# Engineering a Minibinder Against an Acylphosphatase

The target is an acylphosphatase from Roseobacteraceae, one of a family of small enzymes that hydrolyse acyl phosphates. The site poses a mixed chemical problem. A helix carrying acidic residues ends near an exposed tryptophan, a glycine-rich loop follows, and a strand with further acidic side chains runs on from there. A binder must therefore cover apolar surface, satisfy the polar backbone of the loop, and answer negative charge. Both the structures and the outcomes below are computed, not measured in the laboratory.

Target sequence: MTRPIATEARIRGRVQGVAFRAWTQAQAEKQELRGWVTNNPDGSVSALFVGPKAIVDDMVAQLWGGPGAAVVEDVAAREVDIPAELPEVFMILR

Starting binder sequence: MSEEVKKLLEKLRKLAEELKEEHKKRVEEVRKKIKDPEELFAALKEVFSEYRKKALKLMRKIVEKAGIEPNSEDEQAILEVFRELMKKLAKLIN

The binder is a 94-residue helical protein, and its helices 2 and 3 supply most of the interface. In the starting model, binder Phe48, Met86, Lys87 and Ala90 lie against target Trp64. Binder Lys45 hydrogen-bonds to the backbone of the loop, while Arg60 and Arg83 pair with target Asp58 and Asp74. Each trial modifies the incumbent, the best design so far.

## Trial 1: Asn71Tyr

Binder Asn71 sits in the loop before helix 3, where it hydrogen-bonds to target Glu79. The replacement brings in a large aromatic ring.

Built from the incumbent, the Asn71Tyr variant is predicted to be the weaker binder, so the starting design remains the incumbent. The model does not place the complex reliably, which leaves tyrosine's own contacts unknown. The ring's extra bulk may be hard to accommodate here.

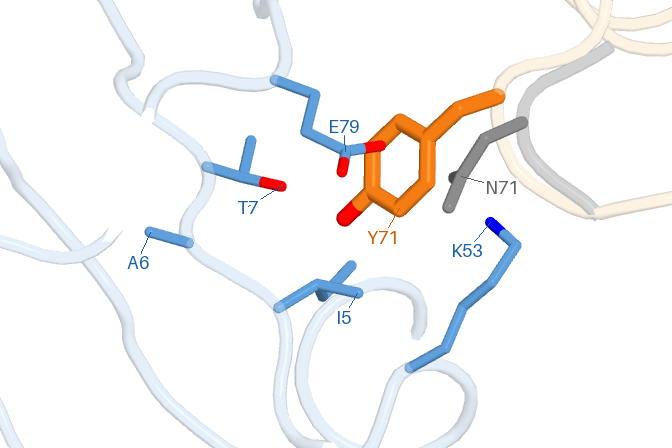
Asn71Tyr near target Lys53 and Glu79, with the old side chain gray, the new one orange and the target blue. Each close-up shows one of several predicted models, with close polar atoms joined by dashes; the description keeps to bonds found in a majority of the models.

## Trial 2: Arg52His

Arg52, on helix 2, lies along target Ala61 and Gln62. Histidine is shorter and carries a polar ring.

The Arg52His variant is predicted to bind the target worse, and the incumbent is kept. No trustworthy placement emerges for His52. One possible reason is that a compact polar ring covers Ala61 less well than arginine's long chain.

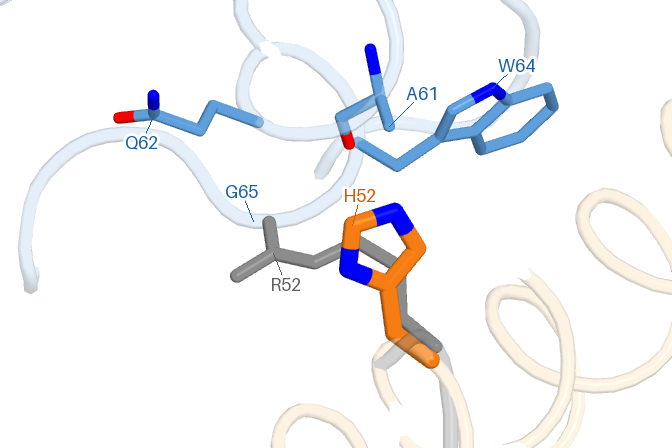
Arg52His beside target Ala61, Gln62 and Trp64.

## Trial 3: Lys45Leu

Lys45, on helix 2, reaches into the glycine-rich loop and hydrogen-bonds to the backbone of target Gly65, Pro67, Gly68 and Ala70. Leucine is apolar.

All told, the Lys45Leu variant is predicted to bind the target more weakly, and it is set aside. The modelled complex is too uncertain to show what Leu45 touches. Leucine's side chain cannot form hydrogen bonds, so the loop backbone probably loses its partner.

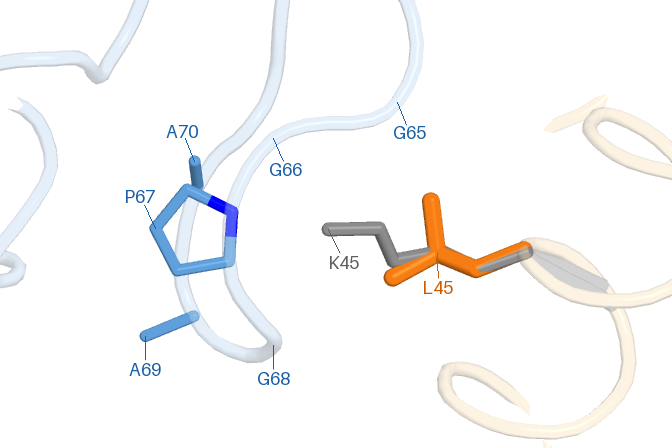
Lys45Leu at the target loop from Gly65 to Ala70.

## Trial 4: Lys45Leu + Arg60Lys

The same leucine returns with a second helix 2 replacement. Arg60 hydrogen-bonds to the backbone of target Ala54 and forms a salt bridge with Asp58; lysine keeps the positive charge.

The Lys45Leu + Arg60Lys variant is predicted to show weaker binding than the incumbent, which stands. Neither new side chain has a dependable position. Since Lys45Leu alone already gives a weaker prediction, the loss of the loop hydrogen bonds may suffice, and the effect of Arg60Lys stays unresolved.

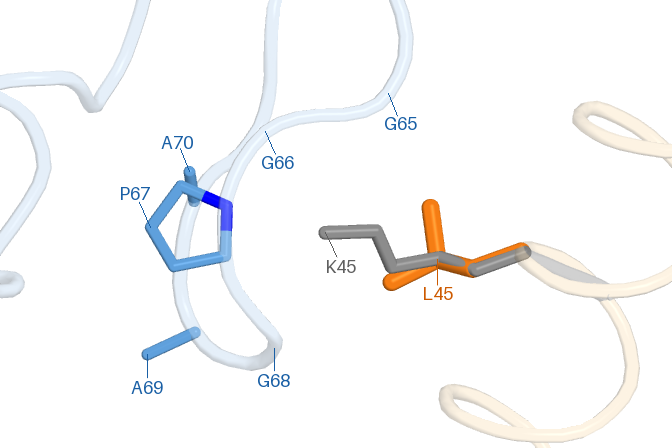
Lys45Leu in the paired variant, near target Gly65, Pro67, Gly68 and Ala70.

## Trial 5: Arg60Gln + Met86Ser

Arg60 again holds target Ala54 and Asp58. Met86, on helix 3, covers target Trp64. Glutamine is neutral, and serine is small and polar.

Built from the incumbent, the Arg60Gln + Met86Ser variant is predicted to be the weaker binder and is not carried forward. Its contacts cannot be read with confidence. Glutamine cannot form a salt bridge and serine offers little apolar surface, so either change could contribute; the trial does not separate them.

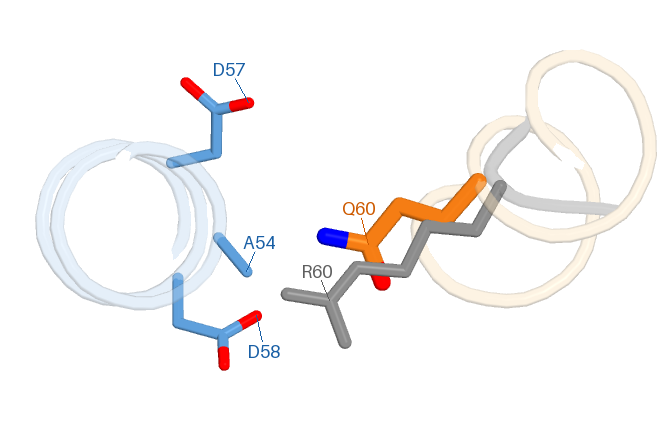
Arg60Gln facing target Ala54, Asp57 and Asp58.

## Trial 6: Arg52Asp

Position 52 is tested again. Arginine, lying along target Ala61 and Gln62, gives way to a short, negatively charged side chain.

The Arg52Asp variant is predicted to bind the target worse, leaving the incumbent in place. Asp52 has no reliably modelled contacts. This helix of the target already carries acidic residues, including Asp58, so charge repulsion is a plausible cause.

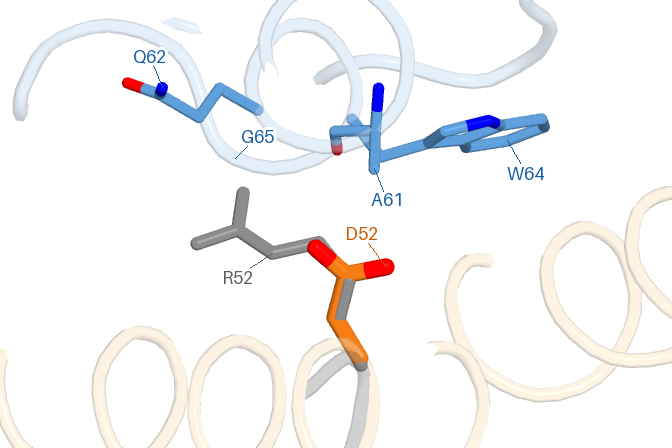
Arg52Asp beside target Ala61, Gln62 and Trp64.

## Trial 7: Asn94Gln

Asn94, at the binder's C-terminus, rests against target Val71. Glutamine has the same amide group on a longer chain.

All told, the Asn94Gln variant is predicted to bind the target more strongly, and it becomes the new incumbent. Gln94 now hydrogen-bonds to the backbone of target Val72, probably because the longer chain extends the amide's reach. Elsewhere, Leu56 gains contact with target Asp57, while Asn71 loses its hydrogen bond to Glu79.

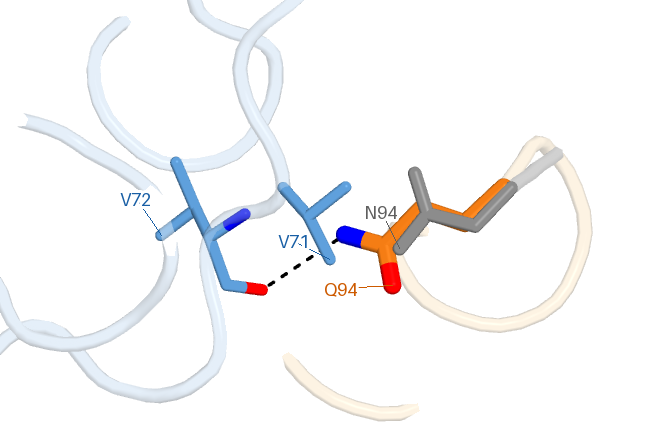
Asn94Gln near target Val71 and Val72.

## Trial 8: Phe82Leu

Phe82, on helix 3, presses against target Ala61. Leucine is also apolar but smaller, and it lacks the aromatic ring.

The Phe82Leu variant is expected to show weaker binding than the incumbent, which retains Phe82. Leu82 makes no lasting contact with the target, perhaps because it is too small to fill the phenylalanine's place. New contacts from Arg83 to target Ala76 and from Gln94 to Val71 do not appear to compensate.

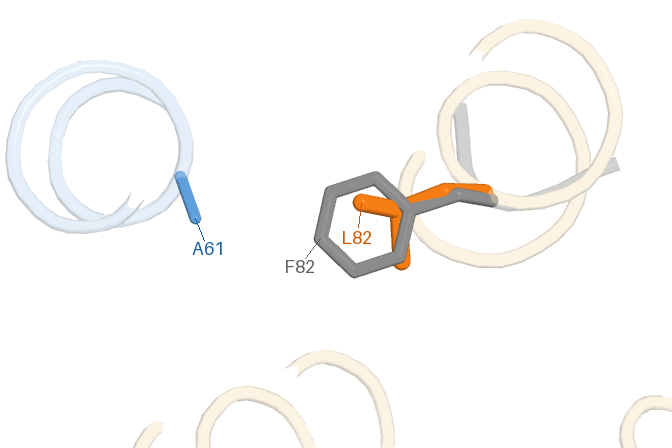
Phe82Leu opposite target Ala61.

## Trial 9: Phe41Tyr + Lys87Val

Phe41, on helix 2, currently touches target Gly68, and Lys87, on helix 3, lies against Trp64. The replacements add a hydroxyl group at 41 and remove a long charged chain at 87.

Built from the incumbent, the Phe41Tyr + Lys87Val variant is predicted to be the weaker binder, and neither replacement is kept. The binder settles in a different arrangement: Tyr41 has no stable target contact, and Val87 meets Gln62 instead of Trp64. The shorter valine may cover Trp64 less well, but the two changes cannot be judged separately.

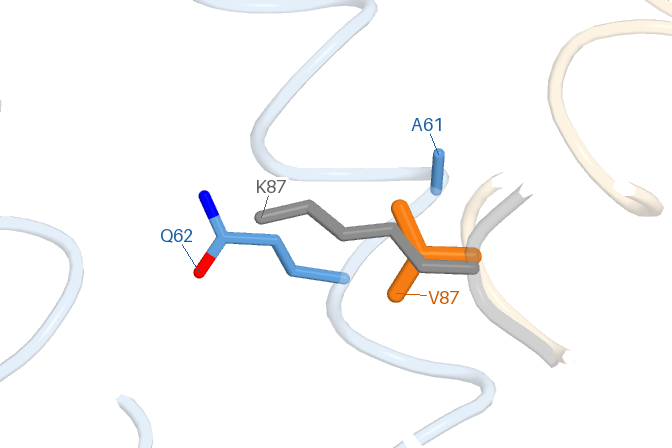
Lys87Val near target Ala61 and Gln62.

## Trial 10: Leu56Phe + Lys87Asp

Leu56, on helix 2, nestles against target Asp57, Asp58 and Ala61; Lys87 still covers Trp64. The pair enlarges one apolar side chain and reverses a charge.

The Leu56Phe + Lys87Asp variant is predicted to bind the target worse, so the incumbent is unchanged. Phe56 keeps all of leucine's neighbors, whereas Asp87 only grazes Trp64 and Glu73. Placing a negative charge beside Glu73 is a likely handicap, though Arg52 also loses its salt bridge with target Asp58.

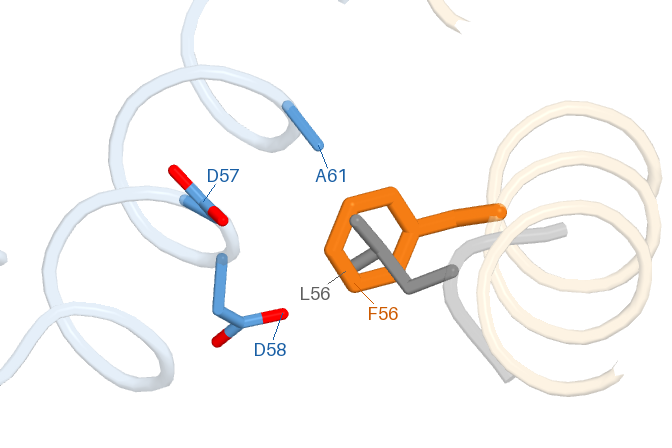
Leu56Phe against target Asp57, Asp58 and Ala61.

## Trial 11: Phe82Ile + Ala90Asp

Both positions are on helix 3. Phe82 contacts target Ala61, and the small Ala90 sits close to Trp64. Isoleucine removes the aromatic ring, while aspartate adds size and charge.

All told, the Phe82Ile + Ala90Asp variant is predicted to bind the target much more weakly, and it is dropped. The model gives no dependable contacts for either residue. A charged group against apolar Trp64 is probably unfavorable, but the loss of Phe82 may matter as well.

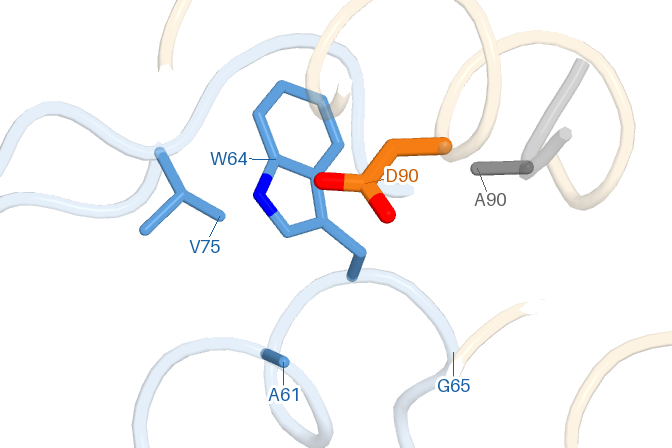
Ala90Asp near target Ala61, Trp64 and Val75.

## Trial 12: Leu56Ile + Arg83Met

Leu56 keeps its neighbors Asp57, Asp58 and Ala61. Arg83, on helix 3, lies on target Trp64, pairs with Asp74 and hydrogen-bonds to the backbone of Val75. Methionine is long but uncharged.

The Leu56Ile + Arg83Met variant is predicted to show binding on par with the incumbent, which is retained. The binder shifts slightly. Ile56 keeps only Ala61, while Met83 lies against Val60, Trp64 and Val75. Methionine's apolar contacts may offset the lost polar ones.

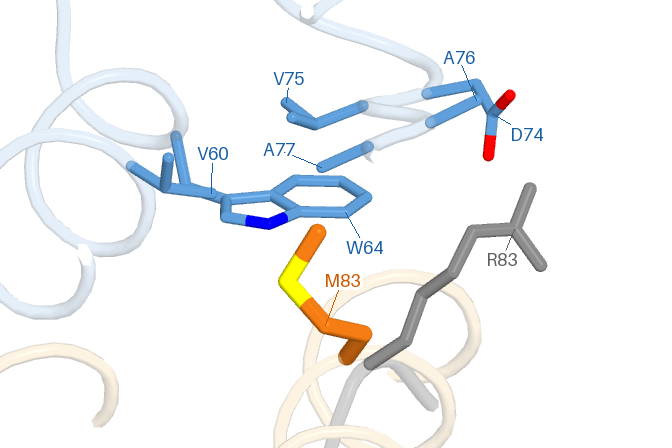
Arg83Met among target Val60, Trp64, Asp74 and Val75.

## Trial 13: Arg52Leu + Glu75Pro

In the incumbent, Arg52 forms a salt bridge with target Asp58 and lies over Ala61 and Gln62. Glu75, on helix 3, makes only slight contact with Lys53. The replacements are an apolar side chain and a proline.

Built from the incumbent, the Arg52Leu + Glu75Pro variant is predicted to be a far weaker binder, and neither change is adopted. The new contacts remain undetermined. Proline fits poorly into many helical positions and may disturb helix 3, but this pairing cannot isolate its effect from that of Leu52.

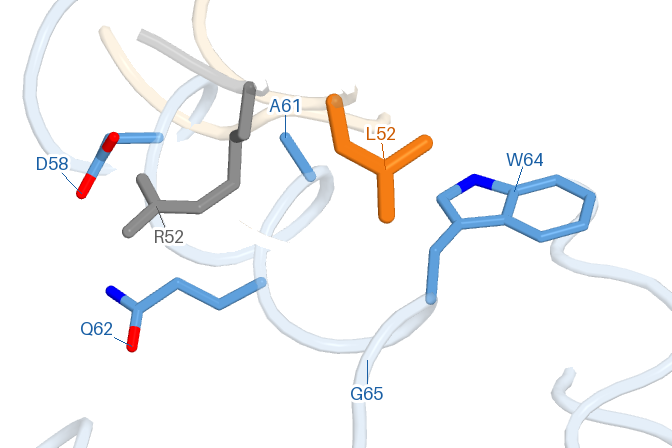
Arg52Leu near target Asp58, Ala61 and Trp64.

## Trial 14: Arg83Glu + Lys87Trp

Arg83 still serves target Trp64, Asp74 and the backbone of Val75, with Lys87 alongside on Trp64. One replacement reverses a charge; the other introduces a bulky aromatic.

The Arg83Glu + Lys87Trp variant is predicted to bind the target far worse, and the incumbent holds. Neither side chain is placed convincingly. Glutamate would bring negative charge toward Asp74, a probable source of repulsion, although tryptophan's share is unknown.

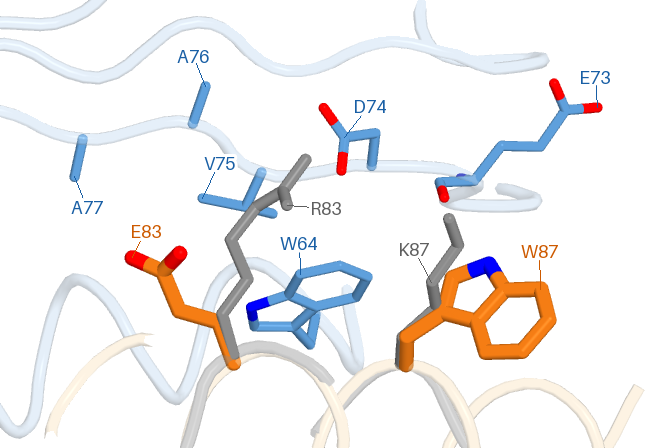
Arg83Glu + Lys87Trp near target Trp64, Asp74 and Val75.

## Trial 15: Leu56Ile

The isoleucine from Trial 12 is now tested alone. Leu56 touches target Asp57, Asp58 and Ala61, and the replacement is an apolar side chain of equal size but different shape.

All told, the Leu56Ile variant is predicted to bind the target no differently, and Leu56 stays. Ile56 keeps Ala61 but loses both aspartates. Lys45 exchanges its bond to the backbone of Gly66 for bonds to Pro67 and Gly68, which may help to balance the loss.

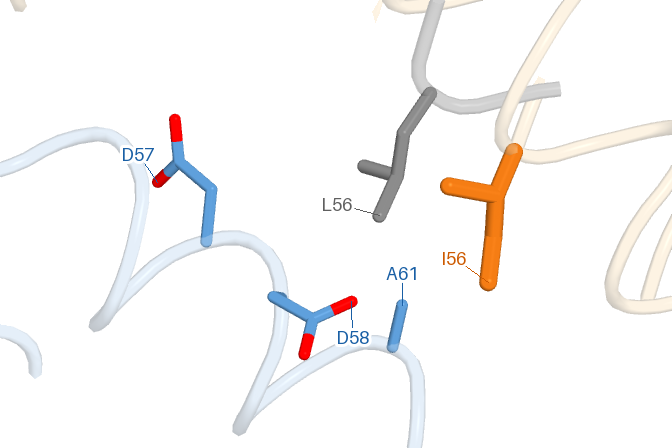
Leu56Ile against target Asp57, Asp58 and Ala61.

## Trial 16: Arg52Ile + Arg83Gln

Two arginines are replaced together. Arg52 pairs with target Asp58 and covers Ala61 and Gln62; Arg83 engages Trp64, Asp74 and the backbone of Val75. Isoleucine is apolar, and glutamine is polar but neutral.

The Arg52Ile + Arg83Gln variant is predicted to show stronger binding than the incumbent, and both replacements are carried forward. Ile52 rests on Ala61 and Trp64, while Gln83 keeps the hydrogen bond to Val75's backbone. Apolar contact at 52 may outweigh the lost salt bridge, but the gain belongs to the pair.

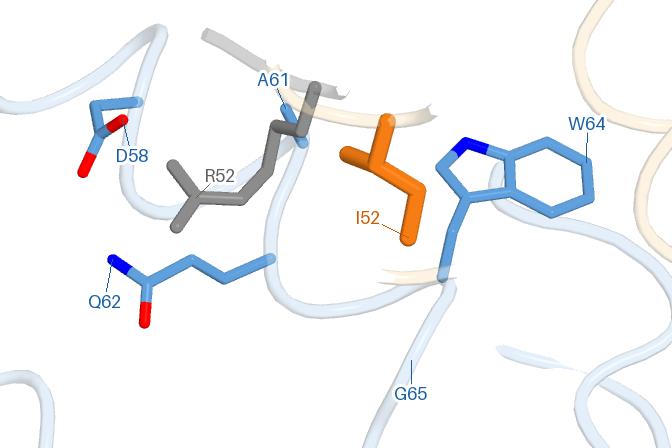
Arg52Ile near target Asp58, Ala61 and Trp64.

## Trial 17: Gln83Asn

Gln83, newly installed on helix 3, hydrogen-bonds to the backbone of target Val75. Asparagine has the same amide on a shorter chain.

Built from the incumbent, the Gln83Asn variant is predicted to be a far weaker binder, and Gln83 is retained. Asn83 has no trustworthy placement. The shorter chain may fail to reach Val75.

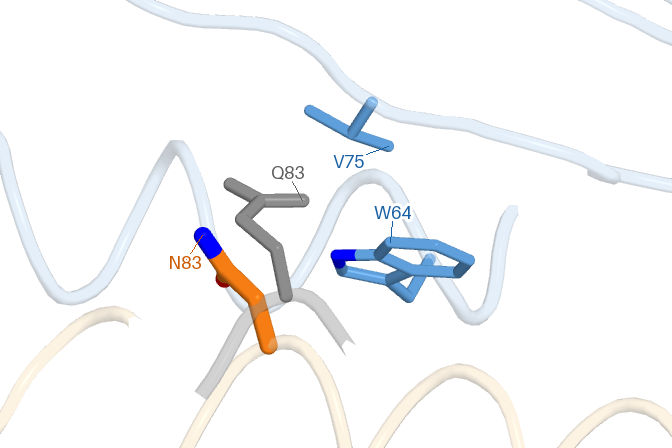
Gln83Asn near target Trp64 and Val75.

## Trial 18: Ser72Arg + Leu79Met

Ser72 and Leu79, both on helix 3, make no stable contact with the target. The replacements are a long, positively charged side chain and a flexible apolar one.

The Ser72Arg + Leu79Met variant is predicted to bind the target far better, and it becomes the incumbent. Arg72 forms salt bridges with target Glu79 and Asp81, and Met79 reaches Ala77. Nearby, Gln76 gains a hydrogen bond to the backbone of Ala77. Opposite charges plausibly favor Arg72, but the two replacements' shares are not separated.

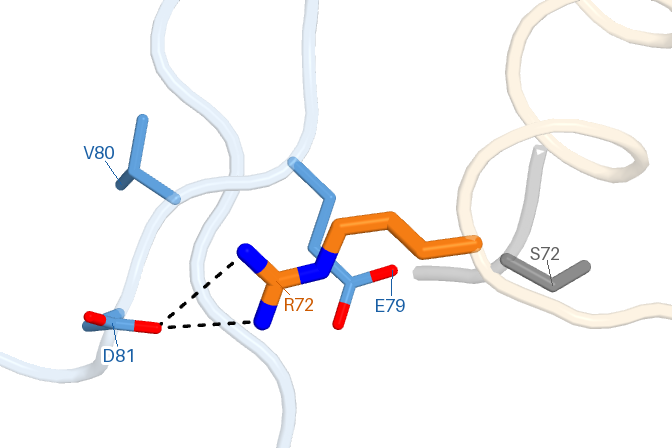
Ser72Arg facing target Glu79 and Asp81.

## Trial 19: Ser49Asn

Ser49, on helix 2, has no steady target contact. Asparagine is somewhat larger and still polar.

All told, the Ser49Asn variant is predicted to bind the target no differently, and Ser49 is kept. Asn49 only brushes Gly65, although Lys45 now also rests against that glycine. So slight a contact would be expected to change little.

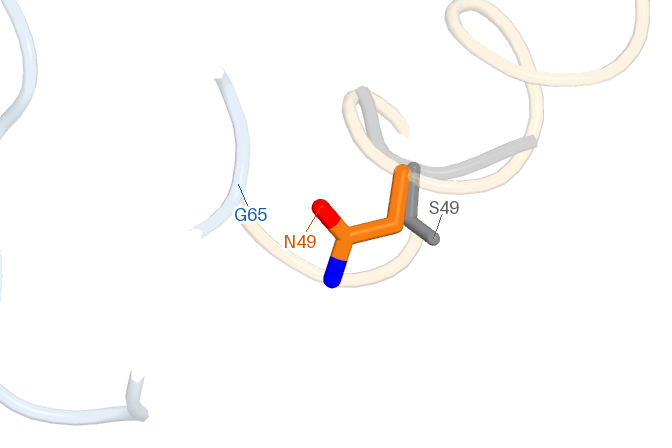
Ser49Asn beside target Gly65.

## The Final Design

The overall best is the design from Trial 18, which carries Asn94Gln, Arg52Ile, Arg83Gln, Ser72Arg and Leu79Met. It is predicted to bind far more strongly than the starting design.

Final binder sequence: MSEEVKKLLEKLRKLAEELKEEHKKRVEEVRKKIKDPEELFAALKEVFSEYIKKALKLMRKIVEKAGIEPNREDEQAIMEVFQELMKKLAKLIQ

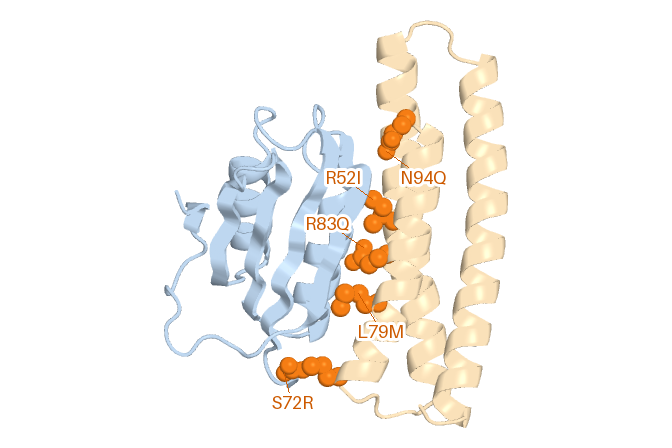
The whole final complex, with the target pale blue, the binder pale orange and the side chains that differ from the start shown as orange spheres.

## What This Target Wants From a Binder

The predictions favor an apolar patch around target Trp64 and Ala61, built from binder Phe48, Ile52, Phe82, Met86 and Ala90. Phenylalanine is preferred to leucine at 82. At 52, histidine and aspartate look unfavorable; isoleucine appears in a better pair, while leucine was tested only beside a proline.

At 45, the predictions favor a lysine that can hydrogen-bond to the glycine-rich loop. At 83, they favor a side chain long enough to reach Val75: glutamine does well, asparagine very poorly. At 94, glutamine is preferred to asparagine. Leucine and isoleucine are nearly interchangeable at 56.

Positive charge suits the acidic surface, with Arg60 near Asp58, Lys87 near Asp74, and Arg72 near Glu79 and Asp81. The evidence for Arg60, Lys87 and Arg72 comes only from paired replacements, so their individual worth remains uncertain. The predictions advise against adding negative charge near these acids or against Trp64, and suggest caution with proline in helix 3.